# Nanobody design against a DUF2203 family protein from Chloroflexota

Target sequence: MERRQFTLDEANALVPWLEETFQRLANMRREQTDAQSRLDELLEHRGSNGSSSSNETMQQAQGNVDRLARLMEEGFQDILAEGIIVRDVATGLVDFPSQREGREVFLCWIRGEEPIDFWHETNRGFAHRQPL

Starting nanobody, numbered sequentially along the chain: QVQLVESGGGSAQPGGSLRLSCAVSGSTSNILAMGWFRQAPGKQRELVARIIKDSGRTNYADSVKGRFTISRDNGWNTVYLQSNSLKPEDSAVYYCNVIIKDEAELTGLTYWGQGTQVTVSS

Predicted starting complex, target first:
Amino acid sequence: MERRQFTLDEANALVPWLEETFQRLANMRREQTDAQSRLDELLEHRGSNGSSSSNETMQQAQGNVDRLARLMEEGFQDILAEGIIVRDVATGLVDFPSQREGREVFLCWIRGEEPIDFWHETNRGFAHRQPL
Amino acid sequence: QVQLVESGGGSAQPGGSLRLSCAVSGSTSNILAMGWFRQAPGKQRELVARIIKDSGRTNYADSVKGRFTISRDNGWNTVYLQSNSLKPEDSAVYYCNVIIKDEAELTGLTYWGQGTQVTVSS
Repeated sequence: MERRQFTLDEANALVPWLEETFQRLANMRREQTDAQSRLDELLEHRGSNGSSSSNETMQQAQGNVDRLARLMEEGFQDILAEGIIVRDVATGLVDFPSQREGREVFLCWIRGEEPIDFWHETNRGFAHRQPL
Repeated sequence: QVQLVESGGGSAQPGGSLRLSCAVSGSTSNILAMGWFRQAPGKQRELVARIIKDSGRTNYADSVKGRFTISRDNGWNTVYLQSNSLKPEDSAVYYCNVIIKDEAELTGLTYWGQGTQVTVSS
């Protein structure tokens, strides 16, 4: 087994897709937070209003929480399936394994950057990245 | 440990068809994707087709779109490549691959089969 090795051009070609994917994940995270808050509110008031209409609304709220969790996991796994290393999902920080002067390094990208302009050694991270 | 065995290769005439199969054995619970690559003599290995497990999304090389179809069984134990309207430039060794989630590094790791030869007469 092996890590996929990216050229700079290959990694840059994925940046627009990564931007879209992290935006979608962020949107789904907000929507899931709202759905969970709705569910929590309904559960808090269950004892004072246990009608069948209230039960159906709780089922819908729970279904939304579950659906969004599945969609977020799918988006995350799509990134991993490319062989990209995810360092921080919330900020959109990833590394691309690459070759520099005959050794493996990581091309470093964080959401909002275009093109990819930084790299670091495999035993370093974002704080130690260097210009390409 | 994951093992991949390709089958279904062989010779075809231009315009013909072949169906490639890849049997996947071992620990398959963390599969992210399955796919097919090919390599002709003196050329780099190139993606032919890939299918992502959770989303069902497929990717095809431009050179095979509309002619090749990737599919799999429900258990993700076998991935198939239906190769129609074959051309001499499709001649290559075809490699199955599987991408397995690495939870420790939060990435995907690639396993390769040994390859199966496809030859389309010129």

All structures and binding effects here are model predictions, and experiments might show something different.

## Step 1: Position 108

Changing the binder's G to D at position 108, in CDR3, decreased predicted affinity. G108 had made a backbone-to-backbone hydrogen bond with L80, in a helix of the target, but the variant could not be placed reliably. Glycine allows close approaches and backbone angles that other residues struggle to match, and this bond may have depended on that freedom. The starting design remained the parent sequence.

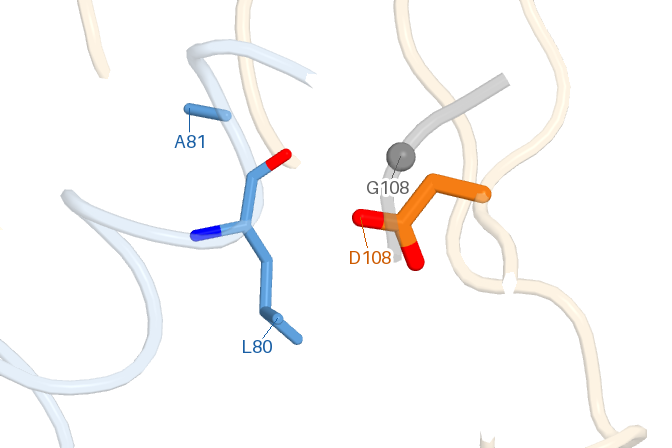
G to D at position 108, laid onto the parent's pose near target L80 and A81, with the old side chain gray, the new one orange and target residues blue. In every panel, a dashed line is a polar contact in that particular model; the text counts only contacts that most of the models share.

## Step 2: Positions 54, 108 and 109

Three binder edits, D to T at position 54, G to D at position 108 and L to I at position 109, together lowered predicted affinity. In the parent sequence, D54 in CDR2 hydrogen-bonded to target Q77, and L109 in CDR3 rested against target M1 and R3. The variant's binding mode was uncertain. D108 had been unfavorable alone, so little could be learned about the other two edits, and none was kept.

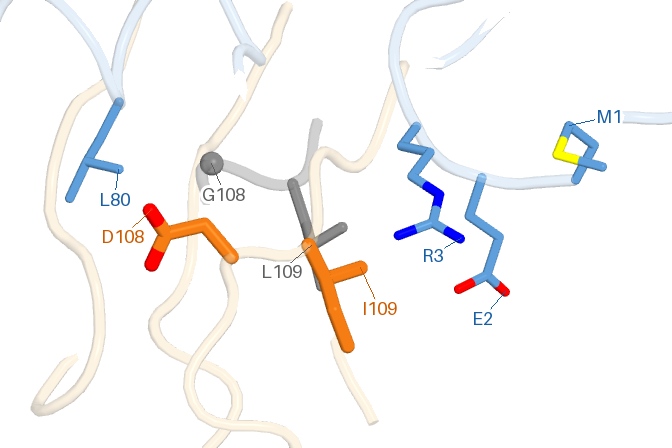
G to D at position 108 and L to I at position 109, with target M1, E2, R3 and L80.

## Step 3: Positions 32, 57 and 108

With L to F at position 32, R to N at position 57 and G to N at position 108, predicted affinity decreased. The binder's L32 in CDR1 had lain against target Q77, L80 and A81, while its R57 in CDR2 only grazed target W17, D78 and E82. No dependable placement emerged. A larger ring at 32 or a side chain at 108 could have crowded the helix, but the effects were not separable. The parent sequence stayed.

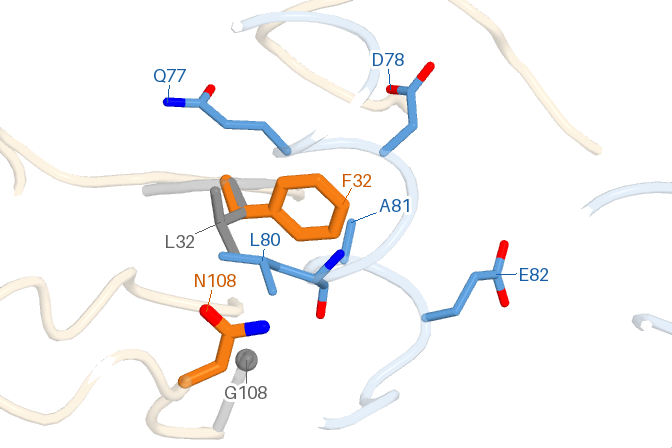
L to F at position 32 and G to N at position 108, overlaid on the parent's pose beside target Q77, L80 and A81.

## Step 4: Position 108

G to A at position 108 reduced predicted affinity. Where the binder's glycine had bonded to the backbone of target L80, alanine left the whole complex in doubt. Alanine adds only an uncharged methyl group, so the difficulty at this position was probably one of space or backbone shape, beyond any effect of aspartate's charge. Glycine was retained.

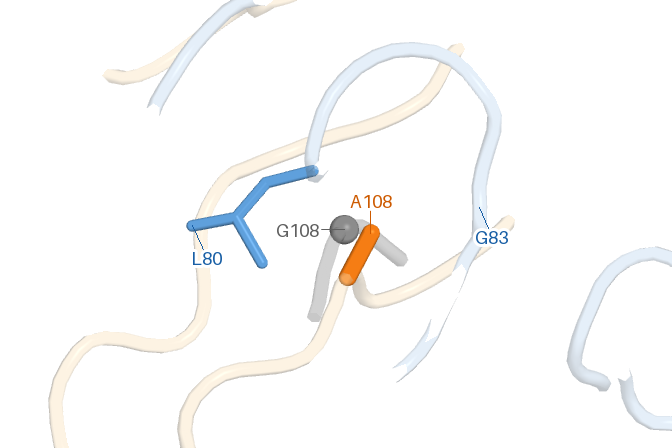
G to A at position 108, with target L80 and G83.

## Step 5: Positions 54, 108 and 109

Predicted affinity fell on combining D to E at position 54, G to L at position 108 and L to I at position 109. The binder's earlier contacts with target Q77, L80, M1 and R3 could not be followed, because the variant had no well-defined position on the target. The edits at 54 and 109 were conservative, which made the loss of glycine the likeliest cause, though this step did not isolate it. All three were dropped.

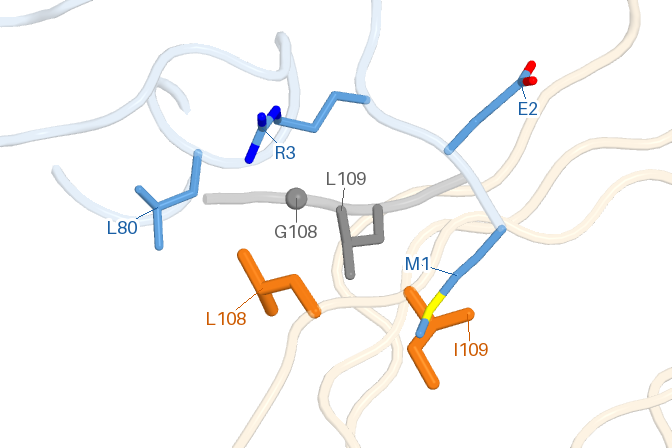
G to L at position 108 and L to I at position 109, superimposed on the parent's pose near target M1, E2, R3 and L80.

## Step 6: Position 52

Changing I to R at position 52, in CDR2, produced a large increase in predicted affinity. The binder's isoleucine had only brushed target D78 and A81. Arginine lay against Q77, D78 and A81 and formed a salt bridge with D78. This target helix is rich in acidic residues, and a long, positive side chain plausibly suited it by supplying both contact area and a complementary charge. The variant became the parent sequence.

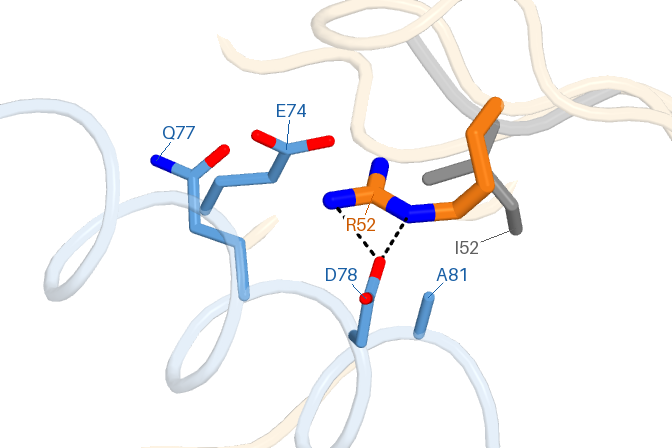
I to R at position 52, with target E74, Q77, D78 and A81.

## Step 7: Position 110

Predicted affinity increased with T to R at position 110, in CDR3. The binder kept its main-chain hydrogen bond to E2 in the target's N-terminal loop, and the new arginine leaned against target R4. That added contact but also brought two positive charges together, so the contacts did not clearly explain the gain. R110 was carried forward alongside R52.

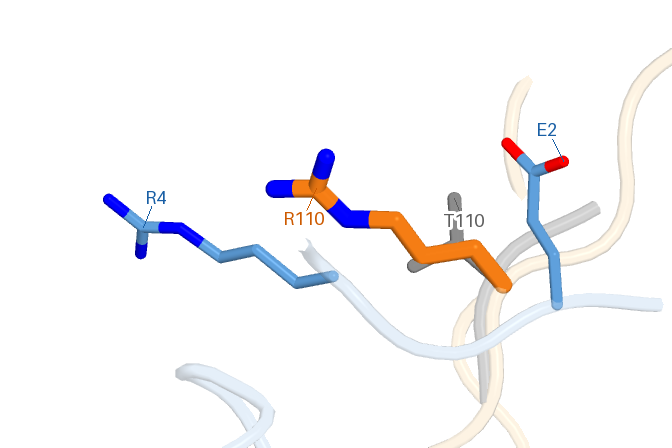
T to R at position 110, with target E2 and R4.

## Step 8: Position 99

I to K at position 99, in CDR3, sharply decreased predicted affinity. The binder's I99 had sat against the small, nonpolar A81 of the target, and with lysine there the complex could not be modelled with confidence. Covering a charged amine without a partner is costly, which may explain why a positive residue did not suit this spot despite the helix's acidity. The parent sequence kept I99.

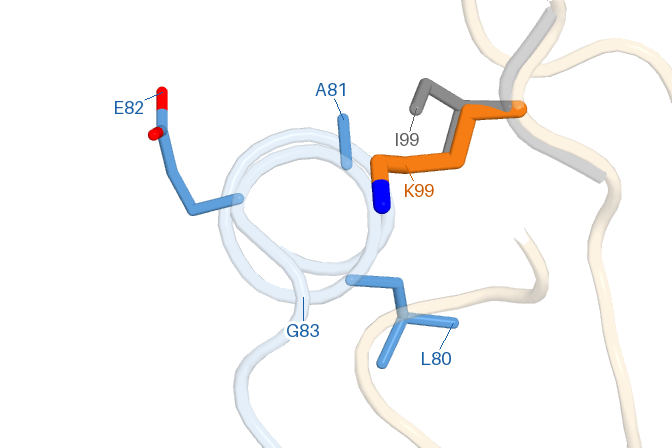
I to K at position 99, laid onto the parent's pose near target L80, A81, E82 and G83.

## Step 9: Positions 101, 106 and 108

The CDR3 edits K to R at position 101, L to I at position 106 and G to A at position 108 brought a large decrease in predicted affinity. The binder's K101 had formed a salt bridge with target E73 and touched L80, and its L106 had paired backbones with V86 in a target strand. The variant's placement was unreliable. Alanine at 108 had already been unfavorable alone and may have masked whatever the other edits did. None was adopted.

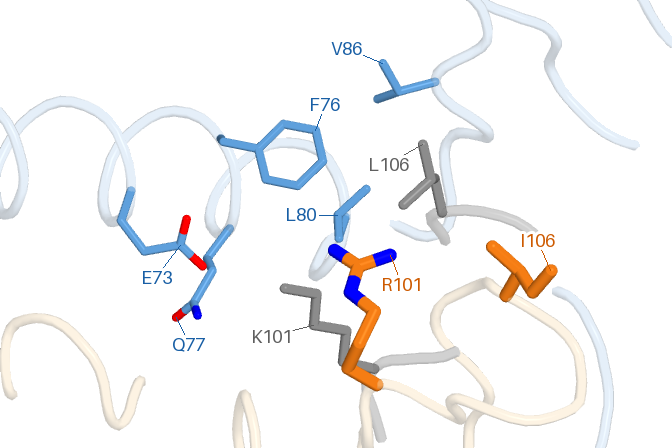
K to R at position 101 and L to I at position 106, overlaid on the parent's pose with target E73, F76, L80 and V86.

## Step 10: Positions 52, 101 and 110

After R to L at position 52, K to L at position 101 and R to D at position 110, predicted affinity dropped steeply. The binder lost its salt bridges to target D78 and E73 and moved to a different site. There, its L52 met target D40, L43 and E44, its L101 met target Q62, and its D110 formed a salt bridge with target R46. Removing three positive charges and adding a negative one probably weakened the match to the acidic helix, although no single edit could be blamed. The parent sequence was unchanged.

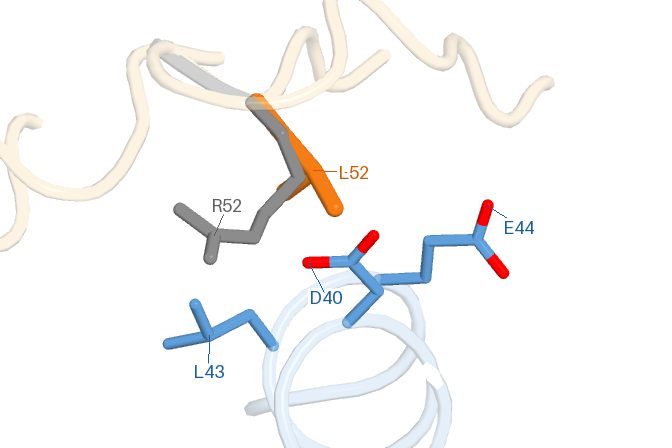
R to L at position 52, with the earlier binder laid onto the new pose near target D40, L43 and E44.

## Step 11: Positions 52, 54 and 101

Combining R to L at position 52, D to L at position 54 and K to R at position 101 increased predicted affinity. The binder's L52 gave up the salt bridge to target D78 and made only glancing contact with D78 and A81. Its D54, which in the parent sequence sat near the like-charged target E74, became a leucine lying along E73, E74 and Q77. The neighboring binder residue S55 also gained contact with E74. Binder R101 preserved both the salt bridge to target E73 and the contact with L80.

Relieving the repulsion at 54 and covering more of the helix may have outweighed the lost bridge, but the edits were not tested separately. The result did show that the designs could do without arginine at 52. All three edits entered the parent sequence.

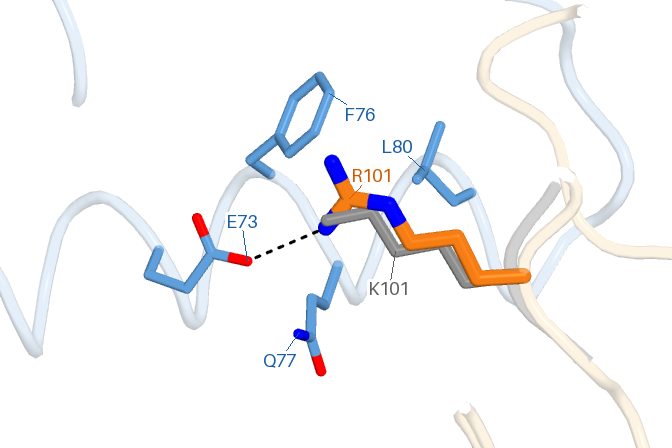
K to R at position 101, with target E73, F76, Q77 and L80.

## Step 12: Positions 54, 109 and 110

L to M at position 54, L to T at position 109 and R to Q at position 110 together decreased predicted affinity. The binder's M54 kept leucine's contacts and also reached target R70. Its T109 touched target M1 and E2 instead of M1 and R3, while its Q110 retained the backbone bond to E2 and lay against E2 and R4. Binder E105 switched its salt bridge from target R87 to R3. A smaller, polar residue at 109 may have covered the target's N-terminus less well, but the contacts pointed to no clear cause. The edits were discarded.

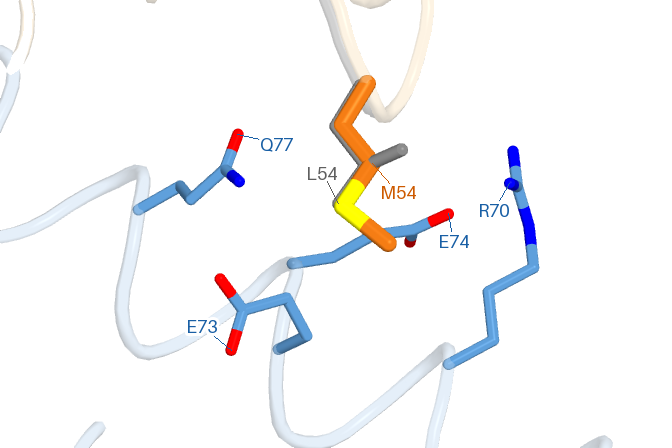
L to M at position 54, with target R70, E73, E74 and Q77.

## Step 13: Positions 32, 54 and 106

Predicted affinity declined with L to V at position 32, L to F at position 54 and L to F at position 106. The binder's shorter V32 still touched target A81 but no longer reached Q77 or L80. Its F54 met the same target residues as leucine had, and its F106 kept the backbone bond with target V86. Lost packing at 32 was the most visible explanation, although either aromatic ring could also have contributed. The parent sequence kept all three leucines.

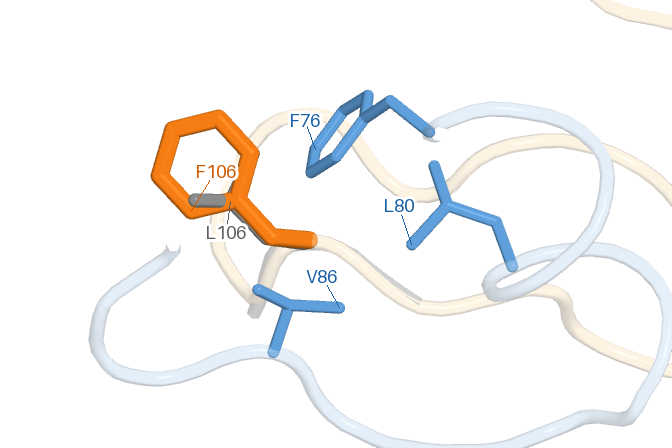
L to F at position 106, with target F76, L80 and V86.

## Step 14: Positions 57, 108 and 110

Making R to K at position 57, G to F at position 108 and R to N at position 110 greatly decreased predicted affinity. In the parent sequence, binder R57 formed a salt bridge with target D78 while lying near the positive target R24, and binder residues 108 and 110 bonded to the backbones of target L80 and E2. No trustworthy complex was obtained for the variant. Since even alanine had been unfavorable at 108, phenylalanine there was the leading suspect. No edit was carried forward.

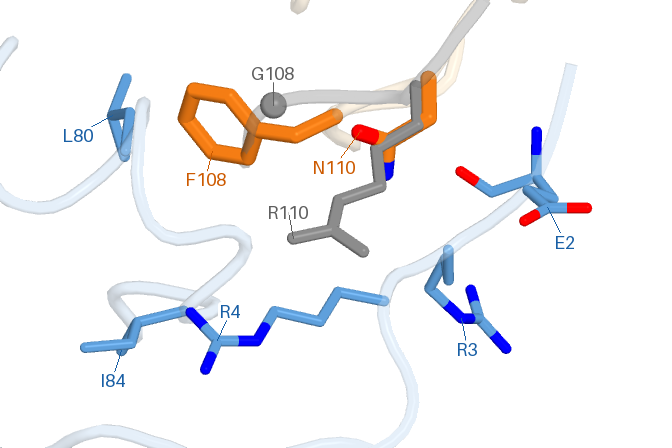
G to F at position 108 and R to N at position 110, superimposed on the parent's pose near target E2, R4, L80 and I84.

## Step 15: Positions 105, 107 and 110

A large decrease in predicted affinity followed E to M at position 105, T to P at position 107 and R to L at position 110. The binder's E105 had formed a salt bridge with target R87. Its T107 had hydrogen-bonded to the backbone of target G83 and I84 and rested on I85. The variant's binding mode was unresolved. Methionine cannot form a salt bridge, and proline lacks both a hydroxyl and a backbone NH, so either could have disturbed CDR3's fit, and leucine's share was unknown. The parent sequence stood.

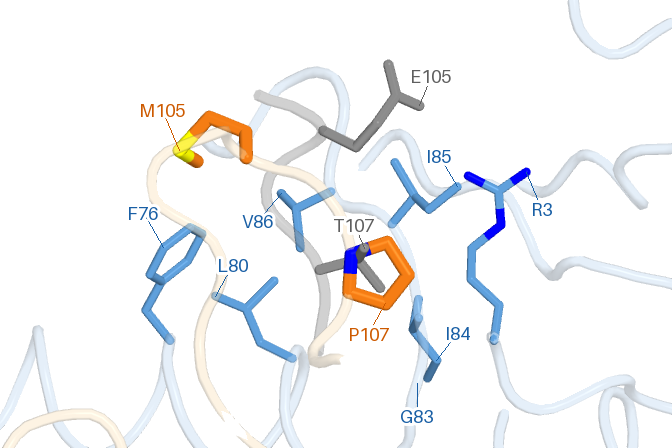
T to P at position 107 and E to M at position 105, with target R3, G83, I84, I85 and V86.

## Step 16: Position 109

L to F at position 109 left predicted affinity essentially unchanged. The binder's phenylalanine lay against target M1 and R3, as leucine had, suggesting that either large hydrophobic side chain could serve. Binder E105 again traded target R87 for R3, so that switch in step 12 was not necessarily harmful. L109 was retained.

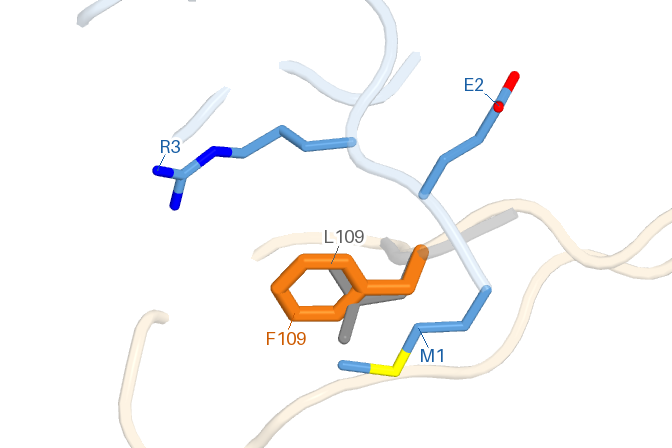
L to F at position 109, with target M1, E2 and R3.

## Step 17: Positions 33, 55 and 108

With A to F at position 33, S to D at position 55 and G to Y at position 108, predicted affinity decreased sharply. The binder's A33 in CDR1 had just reached target A81, its S55 had touched target E74, and its G108 had bonded to target L80. The variant could not be positioned with any certainty. Aspartate near E74 could have caused repulsion, and either ring could have crowded the helix, but the step could not distinguish these effects. The edits were not kept.

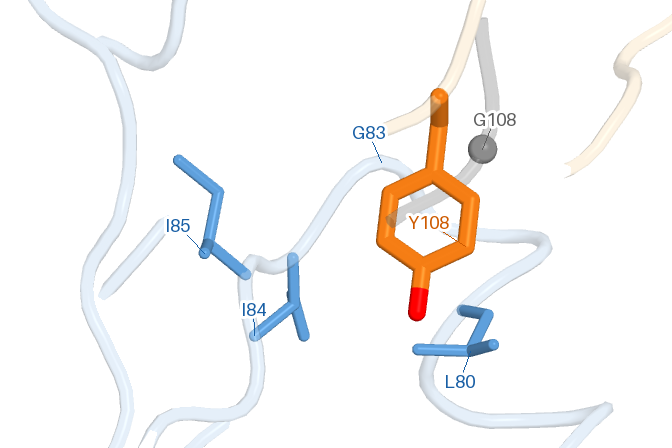
G to Y at position 108, laid onto the parent's pose near target L80, G83, I84 and I85.

## Step 18: Position 110

Predicted affinity held about steady with R to N at position 110. The binder's asparagine kept the backbone bond to target E2 and lost both the contact with target R4 and the like-charge pairing, changes that may have offset each other. This edit was therefore unlikely to have driven the decrease in step 14. R110 stayed in the parent sequence.

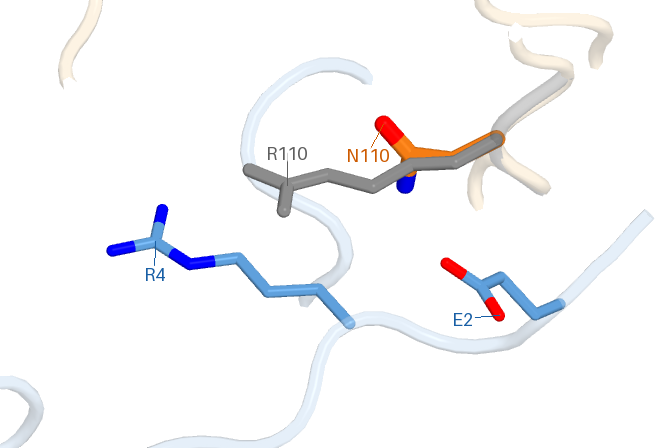
R to N at position 110, with target E2 and R4.

## Final design and what the predictions favor

The best design overall came from step 11. It differed from the start by I to L at position 52, D to L at position 54, K to R at position 101 and T to R at position 110. Its predicted affinity showed a large increase over the start, and its interface was modelled with confidence.

Final sequence: QVQLVESGGGSAQPGGSLRLSCAVSGSTSNILAMGWFRQAPGKQRELVARILKLSGRTNYADSVKGRFTISRDNGWNTVYLQSNSLKPEDSAVYYCNVIIRDEAELTGLRYWGQGTQVTVSS

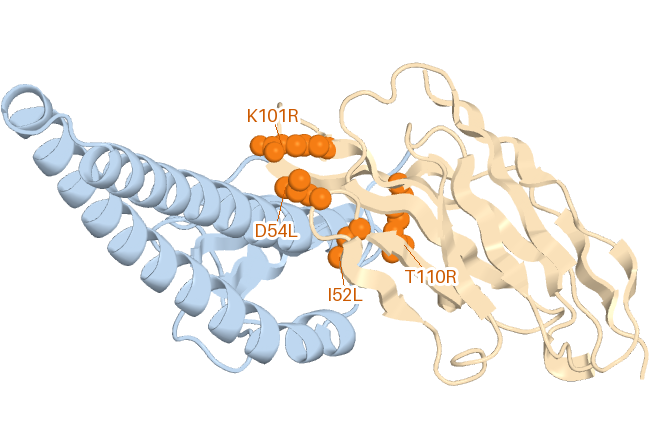
The whole final complex, with the target pale blue, the binder pale orange and side chains that differ from the start shown as orange spheres.

Along the target helix from E73 to E82, the predictions favored nonpolar packing flanked by positive charges. Binder L32 and I99 covered the area around target A81, and binder L54 lay along target E73, E74 and Q77. Binder R101, R57 and R50 paired with target E73, D78 and E82, respectively. Arginine at binder position 52 gave the largest gain from a single edit, but it was never tested together with L54.

CDR3 carried the rest largely through backbone hydrogen bonds, from binder positions 106, 108 and 110 to target V86, L80 and E2. Binder T107 bonded to target G83 and I84, and binder E105 paired with a target arginine. At the target's N-terminus, binder Y111 touched M1 and the framework residue W112 bonded to E2. The predictions accepted leucine or phenylalanine at binder position 109, and arginine or asparagine at 110.

Above all, the predictions favored keeping glycine at binder position 108, since every variant that replaced it lost predicted affinity. They also argued against lysine at 99. With less certainty, because the edits came in groups, they disfavored a shorter side chain at 32, proline at 107, acidic residues facing target E74 and the removal of several positive charges at once.